# Designing a binder for a mixed greasy and charged surface on a DUF5133 domain

This site poses a problem of neighbors that want different things. Greasy side chains ask to be covered by other greasy side chains, away from water. Close by sit an exposed tyrosine ring, several arginines and an aspartate, which call for partners of suitable shape or opposite charge. A binder has to serve both kinds of surface at once, and a side chain that suits one may be wasted or harmful a single helical turn away.

The target is a DUF5133 domain-containing protein from Streptomycetaceae. The binder is a 93-residue minibinder built from helices. Every structure and every outcome below comes from a structure prediction model; nothing here has been tested in a laboratory.

Target sequence: MLMAHPTVLRNLVERYEALSGTESTDPRVAQQLRDTAYTLCVTTGTREITAALAAARSRLDGEDAAAA

Starting binder sequence: SSIEKEIIKAIKKAGLEEEVEKKLEENDDIKNLSDSELKLFIAFAFLKVLYERGDKKRIRALRKLVKKKVKENPELKSRYKNFLLVVEGILAQ

Co-folded model of the target and the binder:
């Protein structure tokens, strides 16, 4: 399993959210969104983006609580 | 010498073709990938194999290869930025 550091996961989630919130028909934006979704799946050990985001956010919430 | 050819050459040099193929086949969407998406997934499959083996020396070599190719073809920067983010995170630990 390719386990990502919390800092990497946070950056990937932020990139995904920024890209998905952009109203664009630019194929480059669409490709970046697909690339980021795949990277999130790889680094969370999941098979689709909804599961990837849930796993990443759950891990990041645990890290933020521990740091408090 | 495309980035794909150089990565495949590195896989062959490491003797890891079968292991990388197995990692790549774990992706259910492989048949629906564009050529450029497949190239990126091969790079990630190689990284997964190297990471699981603890082979940081080859991970550093892979980073150098990808950075070189991105410098030679800046159009690749957007495609490999997430890959490099993951690689840097591994090597910073």
């Amino acid at each position: 399993m390719l386990m990502a550091h919390p800092t990497v996961l946070r950056n990937l989630v932020e990139r995904y959210e920024a890209l998905s919130g952009t109203e664009s028909t630019d194929p480059r934006v669409a490709q970046q969104l697909r690339d980021t979704a795949y990277t999130l799946c790889v680094t969370t050990g999941t098979r689709e983006i909804t599961a990837a985001l849930a796993a990443a956010r759950s891990r990041l919430d645990g890290e933020d609580a521990a740091a408090a | 010498s495309s980035i794909e050819k150089e990565i495949i050459k590195a896989i062959k040099k490491a003797g890891l073709e079968e292991e990388v193929e197995k990692k790549l086949e774990e992706n259910d969407d492989i048949k629906n990938l564009s050529d450029s998406e497949l190239k990126l997934f091969i790079a990630f499959a190689f990284l997964k194999v190297l990471y699981e083996r603890g082979d940081k020396k080859r991970i550093r070599a892979l980073r150098k290869l990808v950075k070189k190719k991105v410098k030679e073809n800046p159009e690749l920067k957007s495609r490999y930025k997430n890959f490099l983010l993951v690689v840097e995170g591994i090597l910073a630990q």

In the starting model, the binder's helix 3 and helix 5 do most of the work. Helix 3 runs past the target's D35, Y38 and T39 toward M1 and L2, at the beginning of the target chain. Helix 5 covers V8 and L12 and reaches R15, Q31 and D35. A binder loop adds a salt bridge to R47. Each trial changes the parent, meaning the best design so far, and the first parent is the starting design.

## Helix 5 and the middle of helix 3

Trial 1 is the edit L85→V on the binder's helix 5. In the parent, L85 rests against the target's V8 and L12, two greasy residues.

The edited design is less likely to bind, by the model, so the parent stays. V85 still meets V8 but no longer touches L12. Valine is smaller than leucine, and the likely reason is that it covers less of this greasy patch.

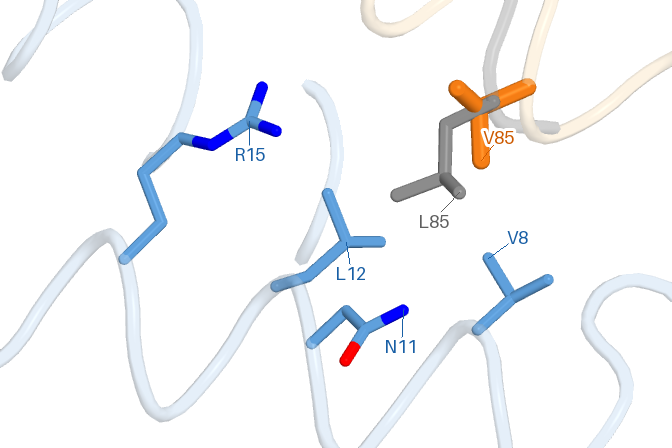
The edit L85→V near the target's V8, N11, L12 and R15, with the old side chain in gray, the new one in orange and the target's residues in blue. The close-ups each come from a single predicted structure, whose polar contacts are dashed; the description keeps to bonds found in a majority of the models.

Trial 2 moves to helix 3 with the edit L40→Y. The parent's L40 lies against the target's D35.

This is a large predicted loss, and the parent is kept. Y40 keeps its contact with D35 and even gains an H-bond to the target's T39, so the local contacts don't explain the result. One possibility is that the larger ring is hard to fit here without disturbing its surroundings; the binder's nearby E37 does lose its contacts with the target's Q31.

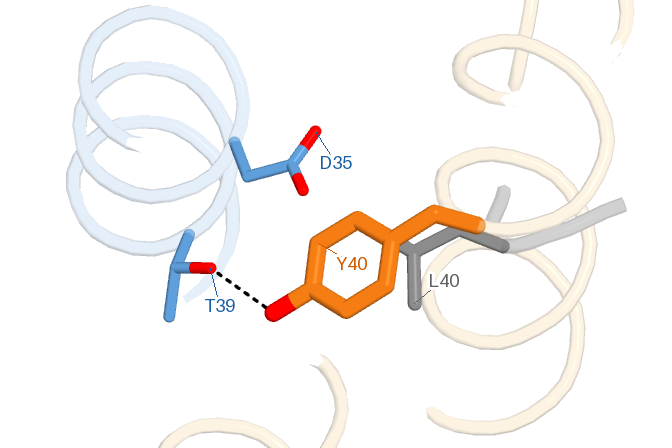
The edit L40→Y near the target's D35 and T39.

Trial 3 is F44→R, one turn further along helix 3. F44 sits against the target's Y38 and T39.

The design ranks far lower and is dropped. The model can't place R44 with any confidence, so there are no new contacts to read. Swapping a greasy ring for a charged chain probably removes packing that the arginine can't replace.

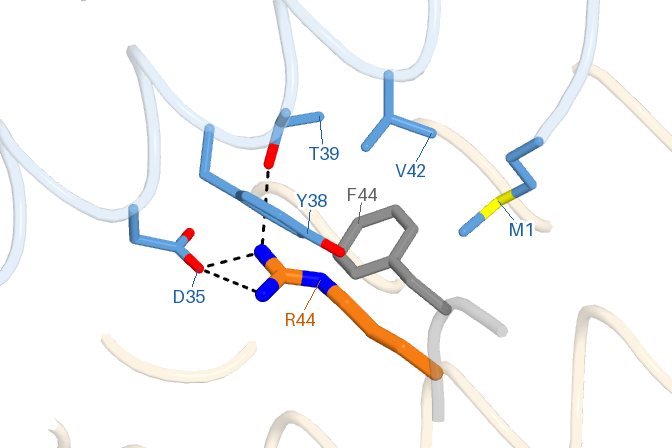
The edit F44→R near the target's M1, D35, Y38, T39 and V42.

Trial 4 is E37→Q, at the start of helix 3. E37 has a crowded set of neighbors on the target: an H-bond and side-chain contact with Q31, a salt bridge with R34, and the like charge of D35 close by.

By the model, the glutamine version is less likely to bind, and E37 remains in the parent. Q37 only grazes R34. The edit takes away a negative charge that had D35 as an awkward neighbor, but it also ends the salt bridge, and the loss of that attraction is the likelier reason for the lower rank.

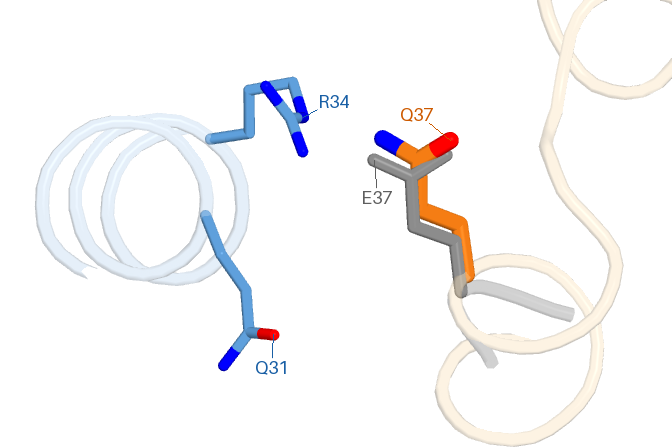
The edit E37→Q near the target's Q31 and R34.

## The loop and the beginning of the target chain

Trial 5 is D28→N, in the binder loop that leads toward helix 3. D28 makes a salt bridge with the target's R47.

The model sees practically no difference, and the parent is unchanged. N28 gives up the salt bridge but turns up beside the target's Y38, with an H-bond to it and contact against it. A fair inference is that the new polar contact roughly pays for the lost charge pair.

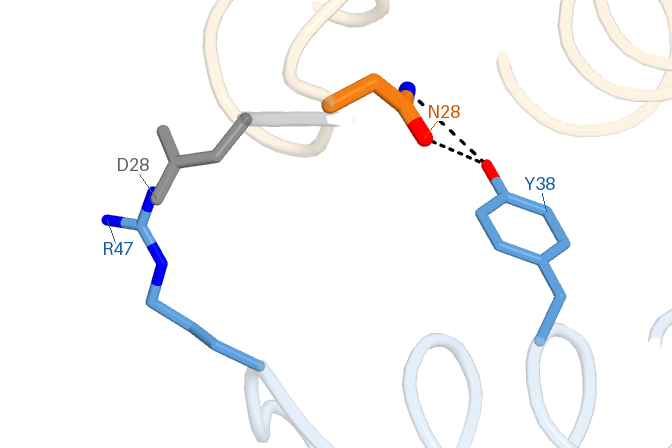
The edit D28→N near the target's Y38 and R47.

Trial 6 is L47→Y, on the stretch of helix 3 that faces the beginning of the target chain. L47 presses against the target's L2.

The predicted loss is large, and L47 stays. Y47 makes an H-bond to the backbone of the target's M3 but no longer covers L2. Nearby, the binder's Y51 and V86 also lose their contact with L2, and E52 loses its H-bond to the backbone of M1. The bulkier, more polar side chain seems a poor fit for a spot that leucine fills well.

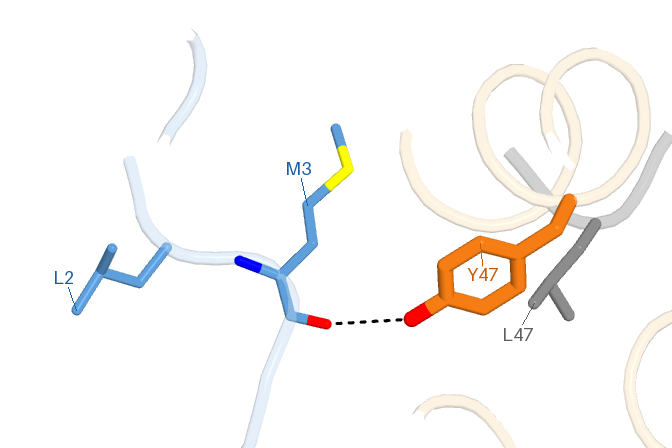
The edit L47→Y near the target's L2 and M3.

Trial 7 is Y51→V, one turn further along the same face. Y51 lies against the target's M1 and L2.

The design ranks lower, and the parent carries on with Y51. V51 reaches L2 but not M1, and the H-bond from the binder's E52 to the backbone of M1 disappears as well. Valine is much smaller than tyrosine, so less covered surface is the simplest reading.

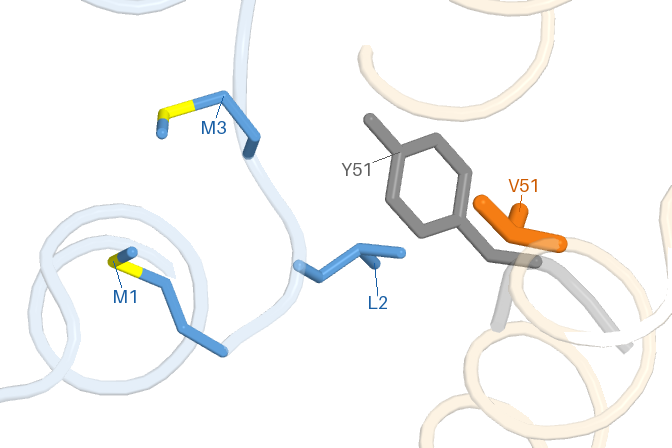
The edit Y51→V near the target's M1, L2 and M3.

## Y38 and the edges of the site

Trial 8 is F41→R, on helix 3. F41 sits against the ring of the target's Y38.

Here the model predicts a gain, so R41 is carried forward and the design that holds it becomes the new parent. R41 also rests against Y38. Arginine can lie along an aromatic ring while its charge stays in contact with water, which may suit this position better than a second greasy ring. The contact list itself names the same partner before and after, so this remains an inference.

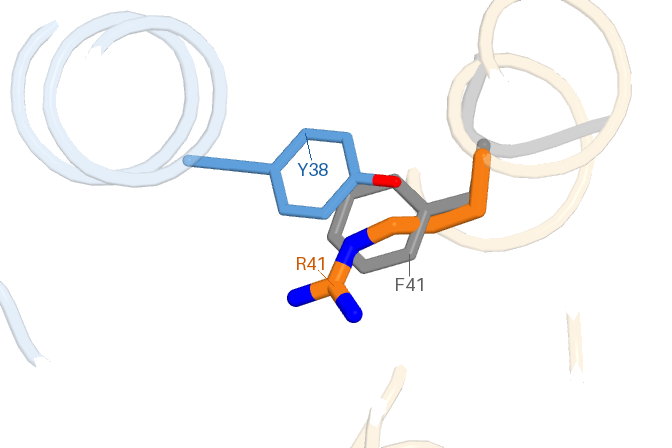
The edit F41→R near the target's Y38.

Trial 9, made on the parent with R41, is K81→Q on helix 5. K81 comes only marginally close to the target's R15 and Q32.

The outcome is a near tie, and K81 is kept. Q81 settles against R15. The edit removes a positive charge near an arginine, which ought to help a little, but the model gives no clear sign that it does.

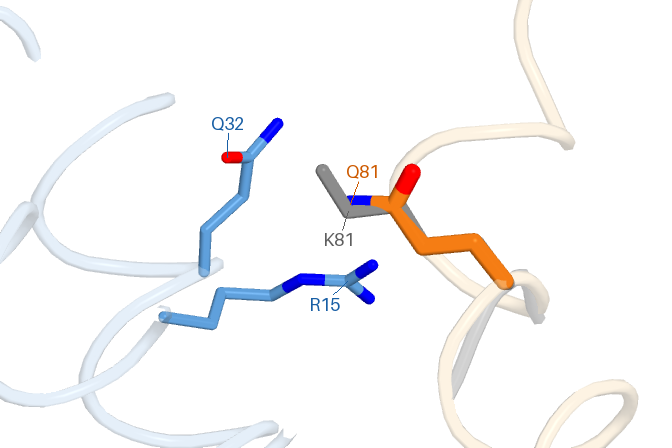
The edit K81→Q near the target's R15 and Q32.

Trial 10 is D35→G, and this D35 is the binder's own, on helix 3, not the target's residue of the same number. In the parent it has no lasting contact with the target.

The ranking hardly moves, and the parent stays as it is. G35 has no lasting contact either. The binder's E37 loses its contacts with the target's Q31 in this model, with no visible cost. A residue that doesn't meet the target offers little for an edit to change at the interface.

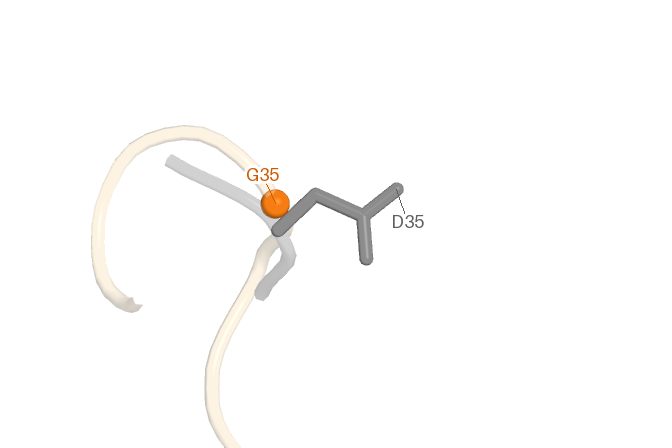
The edit D35→G on the binder, with no target residue close enough to be drawn.

Trial 11 is K31→E, in the binder loop. K31, too, stands clear of the target.

The two designs are about equally likely to bind, by the model, so K31 remains. E31 makes no lasting contact. Even a full reversal of charge has no clear effect here, probably because nothing on the target is near enough to feel it strongly.

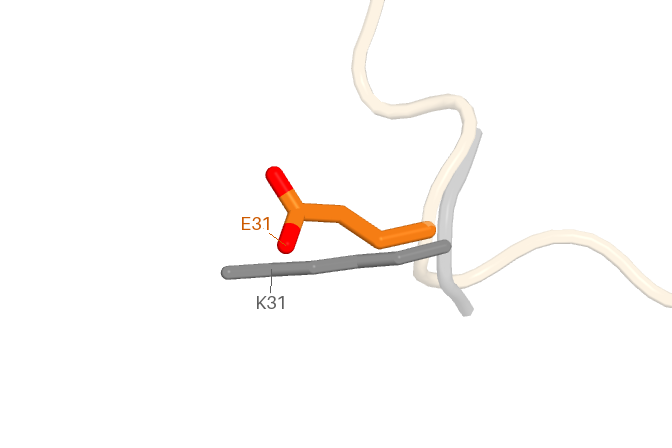
The edit K31→E on the binder, with no target residue close enough to be drawn.

Trial 12 is S78→A, at the beginning of helix 5. S78 touches the target's Q32.

Nothing much changes in the ranking, and S78 is retained. A78 touches Q32 just as the serine did. The two side chains are close in size, and the serine's hydroxyl had no H-bond to the target to lose.

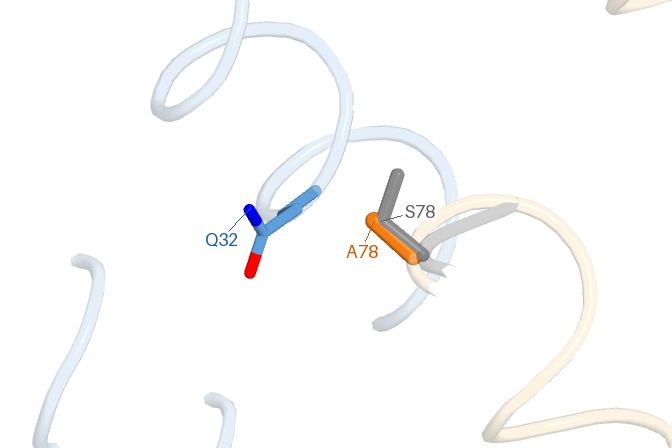
The edit S78→A near the target's Q32.

## Back on helices 2 and 3

Trial 13 returns to L40→Y, now on the parent that carries R41. As before, L40 lies against the target's D35.

The edited design again ranks lower, though the drop is less severe than it was beside F41, and L40 stays. The contacts repeat too: Y40 meets D35 and makes an H-bond to T39. Since the loss appears with either neighbor at position 41, the tyrosine itself is the likely trouble, perhaps because of its size.

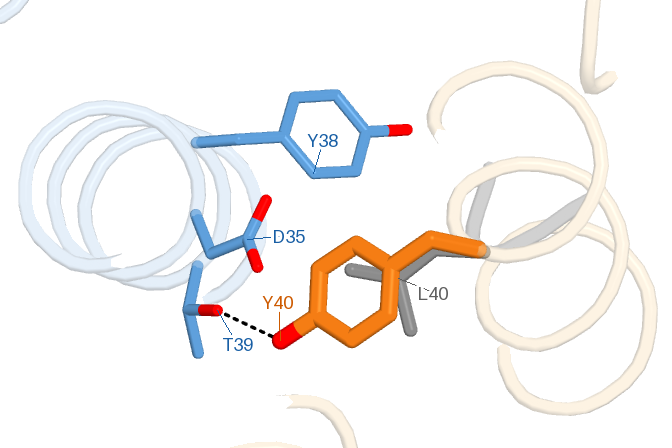
The edit L40→Y, on the parent with R41, near the target's D35, Y38 and T39.

Trial 14 is E26→R, near the end of helix 2. E26 is just within reach of the target's R47.

The result is level with the parent, which goes on unchanged. R26 is no closer to R47 than the glutamate was. Two arginines facing each other might be expected to repel, but the contact is so slight that the charge appears to matter little.

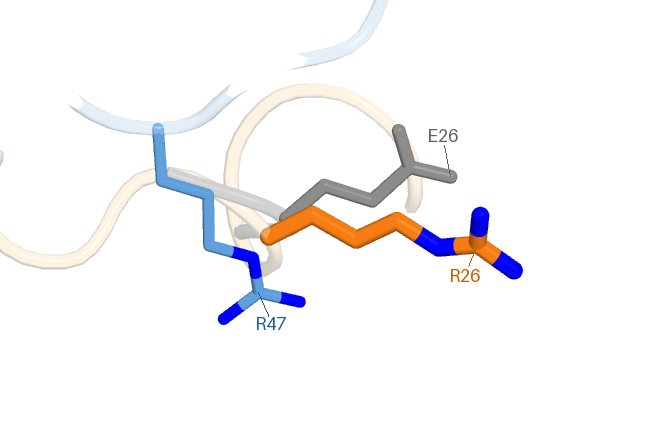
The edit E26→R near the target's R47.

Trial 15 is Y51→F, the second edit at this position. In the current parent, Y51 lies against the target's L2 and M3.

The model rates the two designs about alike, and Y51 is kept. F51 rests against M1 and L2. Phenylalanine has the ring of tyrosine without its hydroxyl, so the ring appears to do the useful work, which also fits the loss seen with valine.

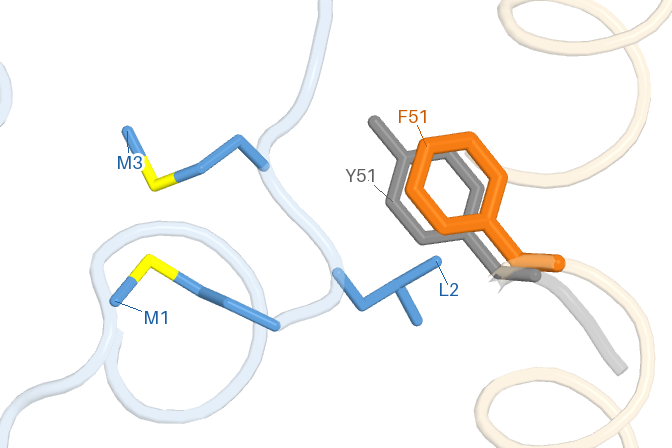
The edit Y51→F near the target's M1, L2 and M3.

Trial 16 is K48→E, on helix 3. K48 lies along the target's L2 and V42.

The edited design is more likely to bind, by the model, and it becomes the new parent, now with R41 and E48. E48 makes an H-bond to the backbone of M1 and rests against M1 and L2, while the contact with V42 is gone. An acidic side chain may suit the beginning of a protein chain, where a free amino terminus carries positive charge.

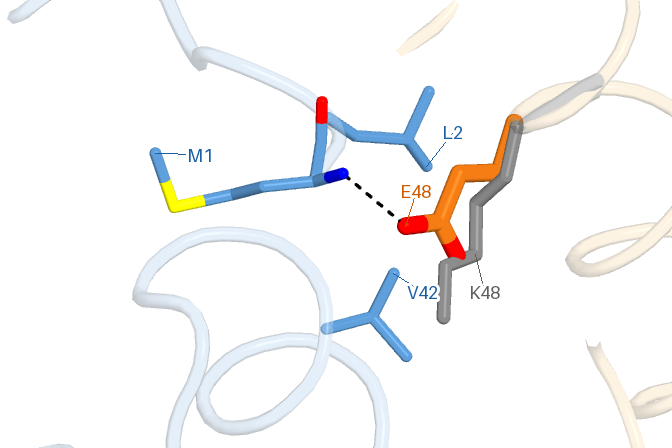
The edit K48→E near the target's M1, L2 and V42.

Trial 17 is Y51→I, made on the parent with R41 and E48. Y51 again lies against the target's L2 and M3.

This is a predicted loss, and the tyrosine stays. I51 keeps L2 but not M3, and the H-bond from the binder's E52 to the backbone of M1 is lost, as it was with valine. Isoleucine is greasy but has no ring, so greasiness alone doesn't seem to be enough here.

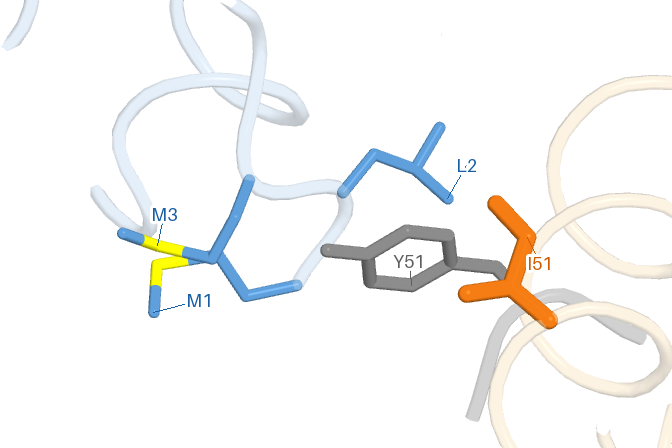
The edit Y51→I near the target's M1, L2 and M3.

## Helix 2 and the loop beside Y38

Trial 18 makes two edits together, N27→E at the end of helix 2 and I30→E in the loop that follows. N27 has only slight contact with the target's Y38 and R47, and I30 has no lasting contact with the target.

The pair ranks higher than the parent, and both edits are carried forward. E27 now makes an H-bond to Y38 and rests against it, while E30 still stands apart from the target. The contacts point toward E27, but the edits were never tried separately, so the gain belongs to the pair. Added negative charge near the target's R47 may contribute.

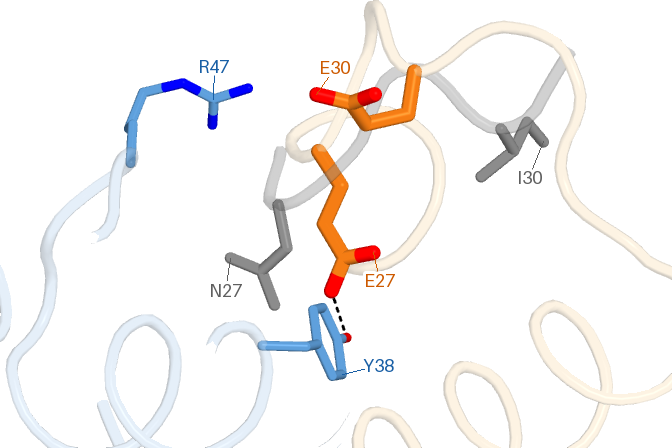
The edits N27→E and I30→E near the target's Y38 and R47.

## The final design

The last parent is the best design overall. It carries F41→R, K48→E, N27→E and I30→E, and the model ranks it far above the starting design, with a confidently predicted interface.

Final binder sequence: SSIEKEIIKAIKKAGLEEEVEKKLEEEDDEKNLSDSELKLRIAFAFLEVLYERGDKKRIRALRKLVKKKVKENPELKSRYKNFLLVVEGILAQ

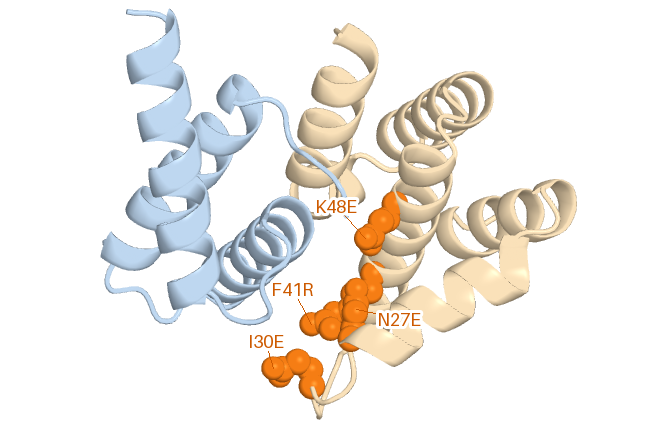
The whole final complex, with the target in pale blue, the binder in pale orange and the side chains that differ from the start as orange spheres.

## What this target wants from a binder

The predictions favor a greasy core on the binder's helices 3 and 5. Positions 40 and 47 do best with leucine: tyrosine lowers the ranking at both, even where it gains an H-bond. Position 44 wants its phenylalanine against Y38 and T39, and a charge there is the thing to avoid. Position 85 favors leucine over the smaller valine, across V8 and L12. Position 51 needs an aromatic ring near M1, L2 and M3; tyrosine and phenylalanine do about equally well, while valine and isoleucine fall short.

Around that core, the predictions favor charge in particular places. Position 37 wants a glutamate to pair with R34. Position 41 does better with arginine than with phenylalanine against Y38, and position 48 better with glutamate than with lysine beside M1. Glutamates at 27 and 30 help as a pair, with their separate shares unknown. At position 28, aspartate and asparagine come out even, so the salt bridge to R47 seems replaceable there.

Binder positions 26, 31, 35, 78 and 81 tolerated the single edits tried, and are less promising places to look for a gain. The wider lesson is that an extra H-bond doesn't make up for a side chain of the wrong size or character, and that two positions one turn apart, such as 41 and 44, can want opposite things. All of this is what a model expects, and whether any of these designs binds remains unknown.